The starting design was a 64-residue helical minibinder set against the FlgN protein from Pseudobutyrivibrio. All structures and changes in binding described here were computed, and none was measured in the laboratory.

Target sequence: MASLMDELLLTMDGETEQYEKLISLNGEKKDSIIHKKLDVLEAITAQEQAIADSLLELEKRRVKLLGSIATVMGHDGEQISVSWMIDNLSNQPVEQQQLINARGRLKEAASNVQVLNNQVQALLRQALEMVDFDIQLIKSIKQAPQTSNYGRDANTTGSVLSRSGFDAKQ

Starting binder sequence: MSNEQLELIVFELILKVDKLVKNGDFTEEKKEKALSQLAIVIKESQDEKLKKKAKDFKKAIKSL

The binder met the target through its first and third helices. On helix 1, F11 lay among target I33, L41, L124, A127, L128 and V131, flanked by binder L8, V10, I14 and L15. Binder K16 formed a salt bridge with target E42, while binder E12 and D18 sat near the similarly charged target E42 and D134, respectively. On helix 3, K53 reached target L128 and D132, and binder F57, A60 and the terminal L64 covered target I135, I138 and K139.

## Variant 1: position 27

Mutating T to D at position 27, in a binder loop, left predicted binding as it was. Neither side chain made lasting contact with the target, so the added charge had no evident partner. A hydrogen bond appeared elsewhere, from binder E4 to target Q121, but the starting design was retained.

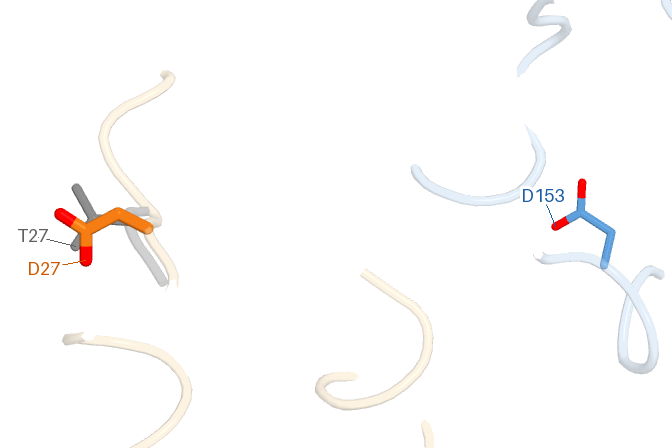
T to D at position 27 with target D153, showing the old side chain in gray, the new one in orange and the target in blue. These views use one predicted model apiece and draw its polar contacts as dashes; the text goes by what most predictions agree on, which may be fewer bonds.

## Variant 2: position 12

For R in place of E at position 12, binding was expected to hold, and the mutation was not kept. The arginine retained contact with target L38 and L41, reached T45 and turned a like-charge pairing with E42 into a salt bridge. However, the binder shifted and its K16 lost its own bridge to E42, so one ion pair may simply have replaced another.

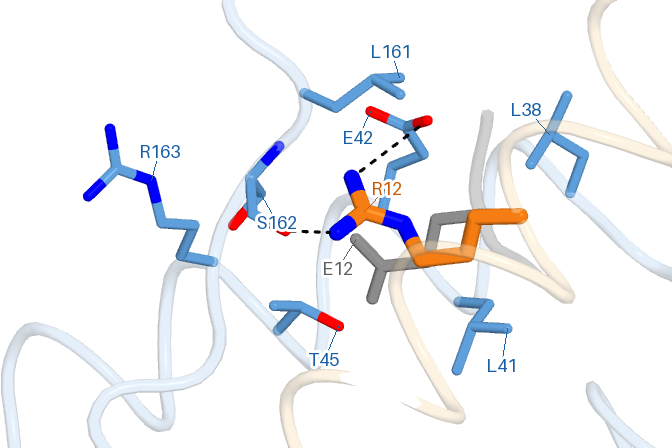
E to R at position 12, with target L38, L41, E42 and T45 among the residues drawn.

## Variant 3: positions 16 and 27

The variant with K to R at position 16 and T to Y at position 27 was likely to bind about as well as the best design so far. R16 reproduced the lysine's contact with target L38 and its salt bridge to E42, and Y27 stayed clear of the target. Neither was adopted.

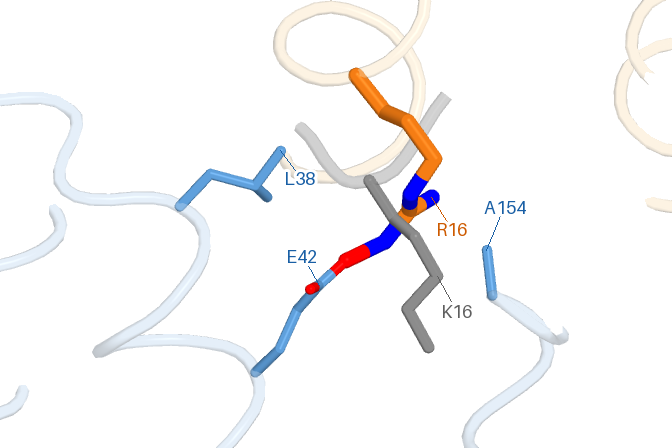
K to R at position 16 with target L38, E42 and A154.

## Variant 4: position 60

Following A to M at position 60, the modelled complex was equally stable, and the alanine stayed. The longer side chain added target I135 to the existing K139 contact. The binder also moved, taking its L64 off target I138 and its D18 away from target D134, and these changes may have balanced out.

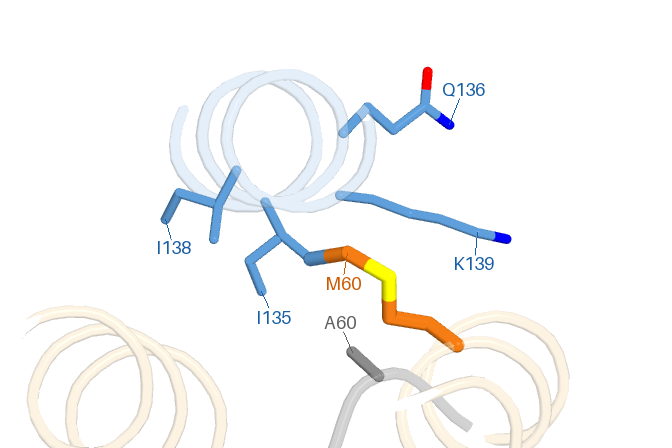
A to M at position 60 with target I135, Q136, I138 and K139.

## Variant 5: position 53

The variant with K to Q at position 53 was predicted to bind worse and was discarded. Glutamine preserved the hydrogen bond to the backbone of target L128, but lost both the packing against that residue and the salt bridge with D132. Lysine's long hydrocarbon stem and charged tip probably mattered, and a new contact between binder K49 and target E129 did not compensate.

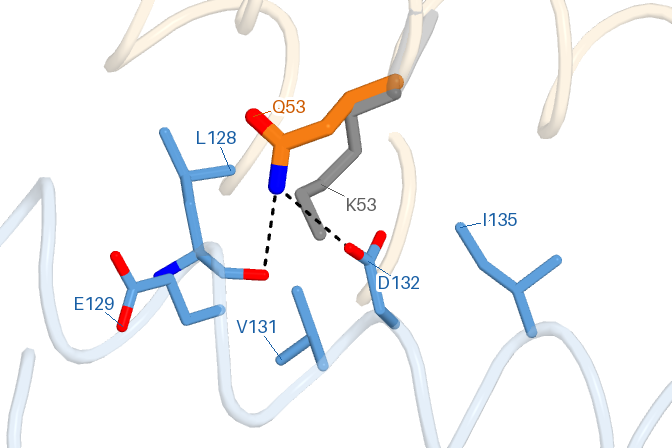
K to Q at position 53 with target L128, E129, V131, D132 and I135.

## Variant 6: position 63

Changing S to A at position 63, late in helix 3, left computed binding unaltered. The serine had only grazed target K142, whereas the alanine hydrogen-bonded to it through the binder backbone. This peripheral bond apparently added little, and the serine remained.

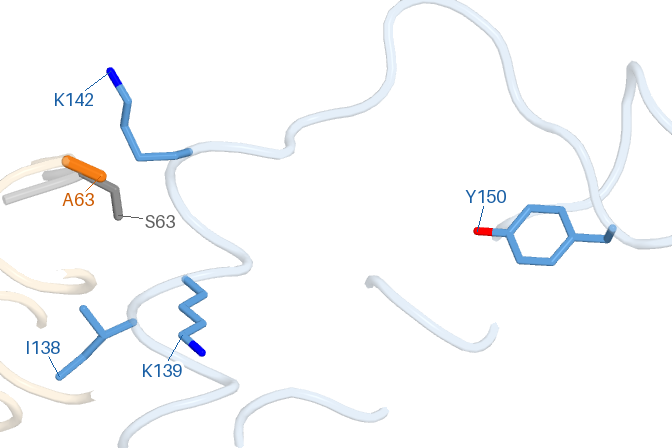
S to A at position 63 with target I138, K139, K142 and Y150.

## Variant 7: position 50

For L to S at position 50, the model expected binding to fall, so the leucine was kept. Its only contact, a faint one with target L128, disappeared. Elsewhere, binder I14 left target I135 and binder E7 met target R125. Since L50 contributed so little directly, it may have supported the binder's own helical packing, which a small polar residue would do poorly.

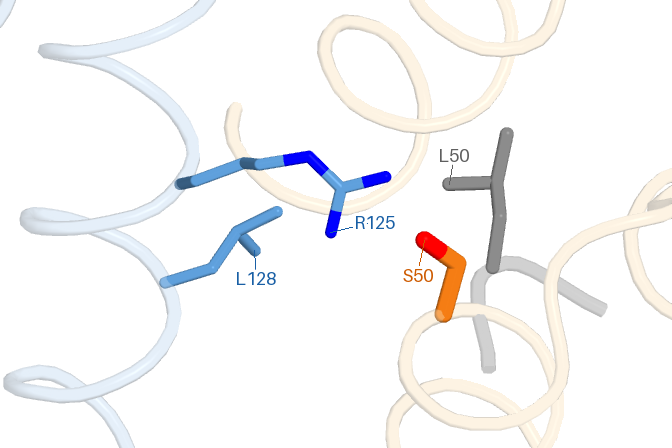
L to S at position 50 with target R125 and L128.

## Variant 8: position 56

The variant with D to E at position 56 was likely to match the best design so far in binding, and did not replace it. The aspartate had only brushed target I135 and K139. With the binder somewhat displaced, glutamate lay against I135, hydrogen-bonded to Q136 and formed a salt bridge with K139. It also approached the acidic target D132, which may have offset those gains.

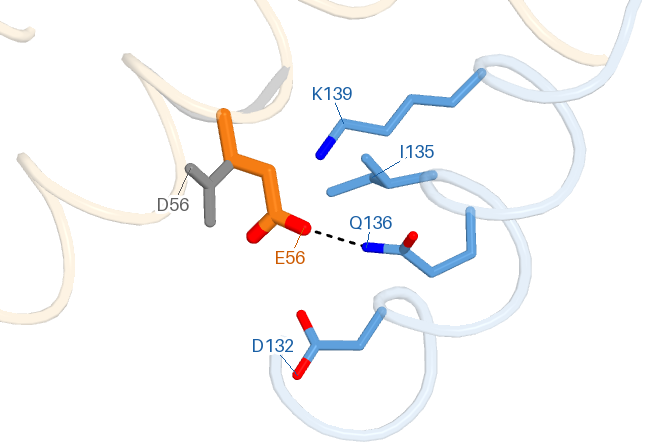
D to E at position 56, with the old binder superposed on the new pose and target D132, I135, Q136 and K139 drawn.

## Variant 9: positions 14 and 53

Following I to E at position 14 and K to R at position 53, the predicted complex was less stable, and both were dropped. The binder's placement changed. E14 kept target V131 but lost I135, putting a charge on a hydrophobic patch. R53 kept its interactions with target L128 but, although positive, made no salt bridge to D132. Either mutation could have been responsible, though Q53 had lost the same bridge.

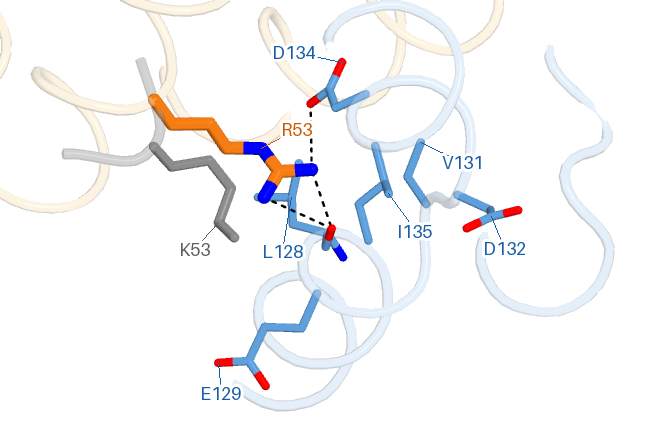
K to R at position 53 with target L128, E129, V131, D132, D134 and I135.

## Variant 10: position 56

The variant with D to F at position 56 bound far worse in the prediction and was rejected. The ring settled against target I138, and the binder moved, separating its A60 from target K139 and its L64 from I138. As glutamate had been tolerated here, the bulky aromatic group probably disturbed the seating of helix 3.

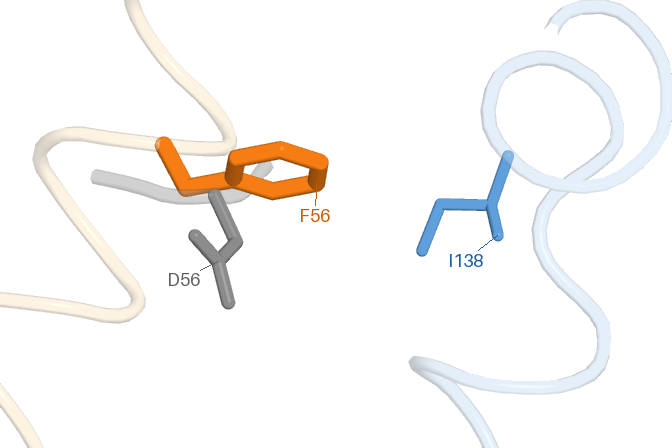
D to F at position 56 with target I138.

## Variant 11: positions 8 and 10

Two helix 1 mutations, L to A at position 8 and V to E at position 10, left predicted binding about the same and were not retained. Position 8 lost target L41 and L124, and position 10 lost L128. The contacts did not explain the tolerance. The binder adopted a different pose, so the result said little about the value of these residues in the original arrangement.

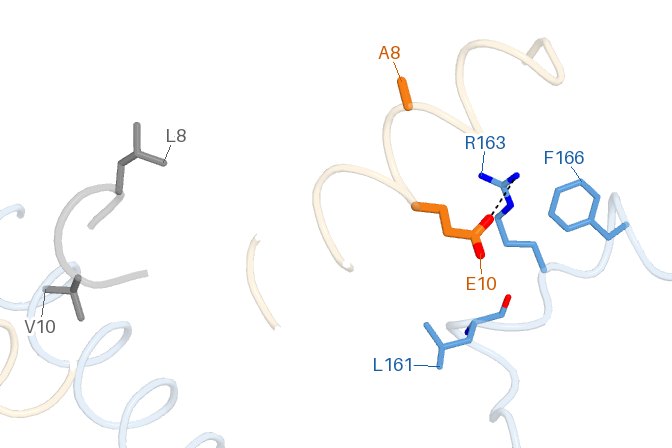
L to A at position 8 and V to E at position 10, with the old binder superposed on the new pose and target L161, R163 and F166 drawn.

## Variant 12: positions 8 and 12

For L to E at position 8 with E to R at position 12, binding was expected to stay level, and neither was carried forward. E8 gave up target L41 but kept L124, gaining a salt bridge with K29 and a hydrogen bond to T45 while nearing the acidic target E48. R12 also bonded to T45 but this time made no bridge to E42. The binder shifted and its L64 left target I138, so gains and losses may have cancelled.

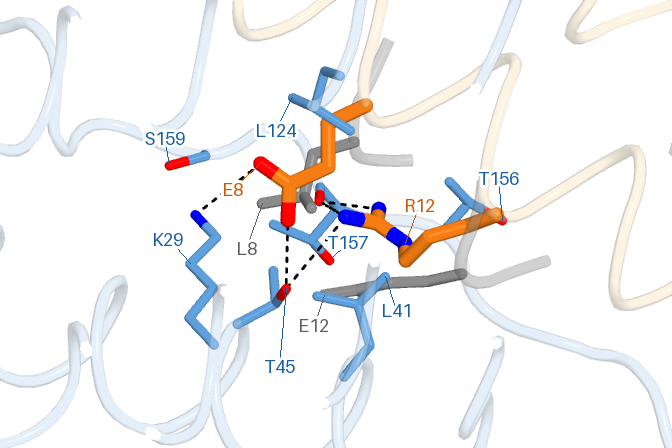
L to E at position 8 and E to R at position 12, with target K29, L41, T45 and L124 among the residues drawn.

## Variant 13: positions 22 and 64

The variant with K to H at position 22 and L to I at position 64 was likely to bind about as tightly as the best design so far, which remained the starting sequence. Position 22 did not engage the target with either residue, and I64 rested against target I138 just as the leucine had.

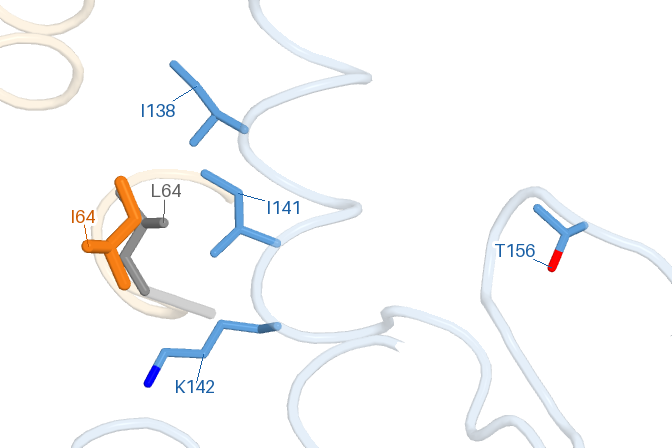
L to I at position 64 with target I138, I141, K142 and T156.

## Variant 14: position 4

Following E to L at position 4, the modelled complex was more stable, and this variant became the best design so far. The glutamate had only skimmed target K29, N117, V120, Q121 and L124, whereas leucine packed against N117 and Q121. Binder E7 gained contact and a hydrogen bond with Q121, and binder L8 reached target K29. A nonpolar side chain, which is cheaper to strip of water than a carboxylate, probably let the start of helix 1 sit more snugly.

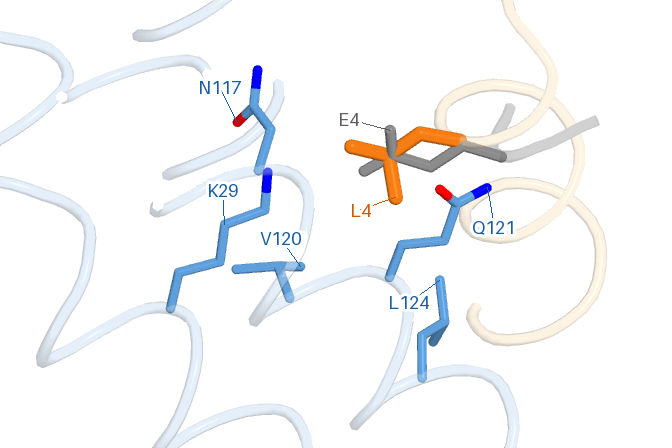
E to L at position 4 with target K29, N117, V120, Q121 and L124.

## Variant 15: positions 3 and 8

With N to E at position 3 and L to E at position 8 added to the L4 design, the binder was predicted to bind better, and both were carried forward. E3, like the asparagine, was marginal to the interface. E8 kept target L124 and turned the contact with K29 into a salt bridge, despite lying near target E48. Binder Q5 gained a hydrogen bond to target Q49 and binder D47 a salt bridge with target R125, while binder V10 left target L128.

The new polar links plausibly helped, but neither mutation could be credited alone. E8 had made the same bridge without net benefit in variant 12, alongside R12 and without L4.

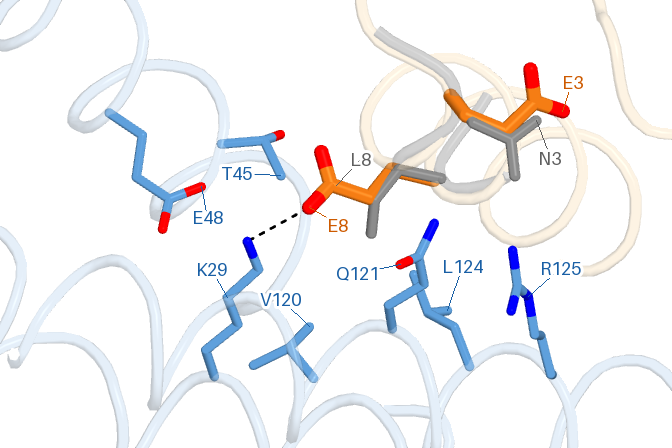
N to E at position 3 and L to E at position 8, with target K29, T45, E48, V120, Q121, L124 and R125.

## Variant 16: position 12

Replacing E with M at position 12 on helix 1 left computed binding level with the best design so far, and the glutamate stayed. Methionine lay against target L38, L41, E42 and T45, removing the like-charge pairing with E42 but also the hydrogen bond that E12 now made to T45. The exchange appeared to be roughly even.

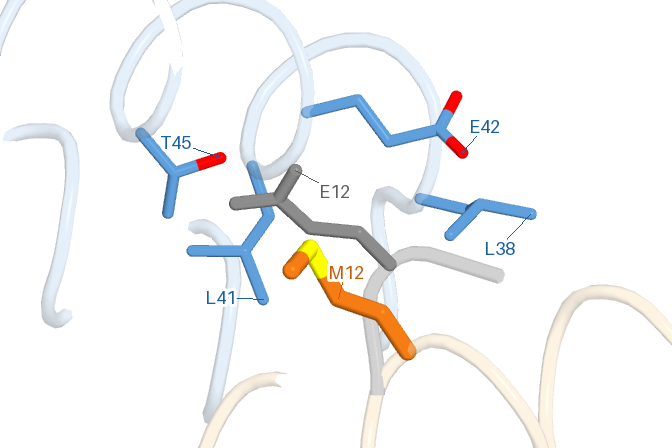
E to M at position 12 with target L38, L41, E42 and T45.

## Variant 17: positions 12 and 56

For E to M at position 12 together with D to R at position 56, the model expected no real change in binding, and neither was kept. M12 sat as before. R56 traded a faint contact with target K139 for a salt bridge to D132, and binder K49 paired with target E129. As with E56, extra ion pairing along helix 3 brought no predicted advantage.

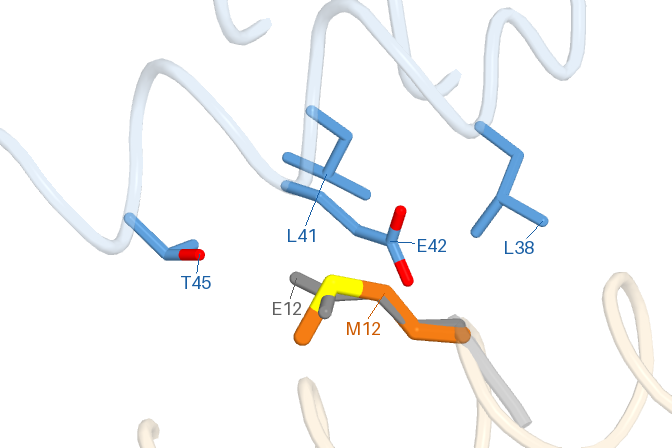
E to M at position 12 in the double mutant, with target L38, L41, E42 and T45.

## Variant 18: position 48

The variant with E to P at binder position 48 was likely to bind about as well as the best design so far and was not adopted. Neither residue engaged the target, although binder V10 and I14 regained target L128 and I135, respectively. Proline was probably tolerated because this position begins helix 3, where its missing backbone hydrogen costs little.

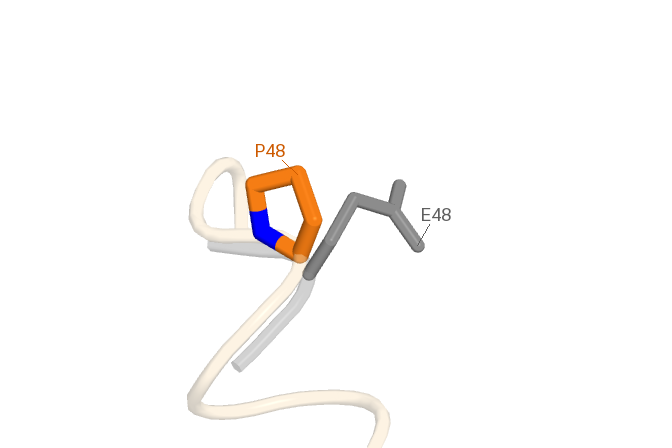
E to P at binder position 48, with no target residue near enough to be drawn.

## The final design and what the target favors

The best design overall was variant 15, carrying N to E at position 3, E to L at position 4 and L to E at position 8. It was predicted to bind far better than the starting design, with a confidently modelled interface.

Final binder sequence: MSELQLEEIVFELILKVDKLVKNGDFTEEKKEKALSQLAIVIKESQDEKLKKKAKDFKKAIKSL

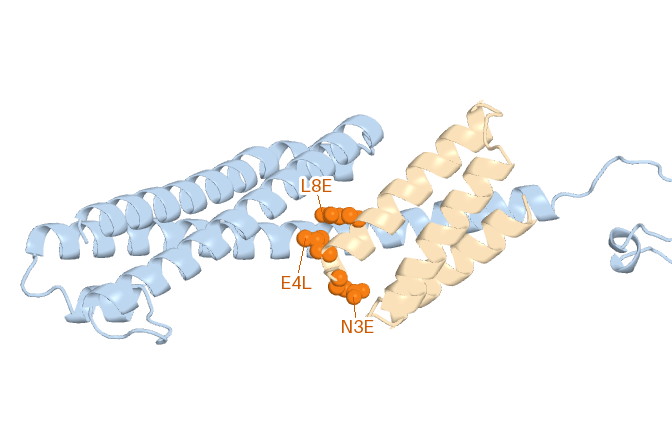
The final complex, with the target in pale blue, the binder in pale orange and the side chains that differ from the start as orange spheres.

The predictions favored a hydrophobic center with well-placed charges around it. Binder F11 occupied the surface formed by target I33, L41, L124, A127 and L128, with binder I14, L15 and F57 making further nonpolar contacts, although F11, L15 and F57 were never varied. The clearest single gain came from leucine at position 4, against target N117 and Q121. On that background, glutamates at positions 3 and 8 were favored as a pair, with E8 bridging to target K29 and binder E7 and D47 to target R125. On helix 3, the predictions preferred lysine at position 53, spanning target L128 and D132, and leucine over serine at position 50.

Position 12 accepted acidic, basic or nonpolar side chains, and position 56 accepted either charge, without predicted gain. The changes to avoid were phenylalanine at position 56 above all, then serine at 50, glutamine at 53, and glutamate at 14 combined with arginine at 53.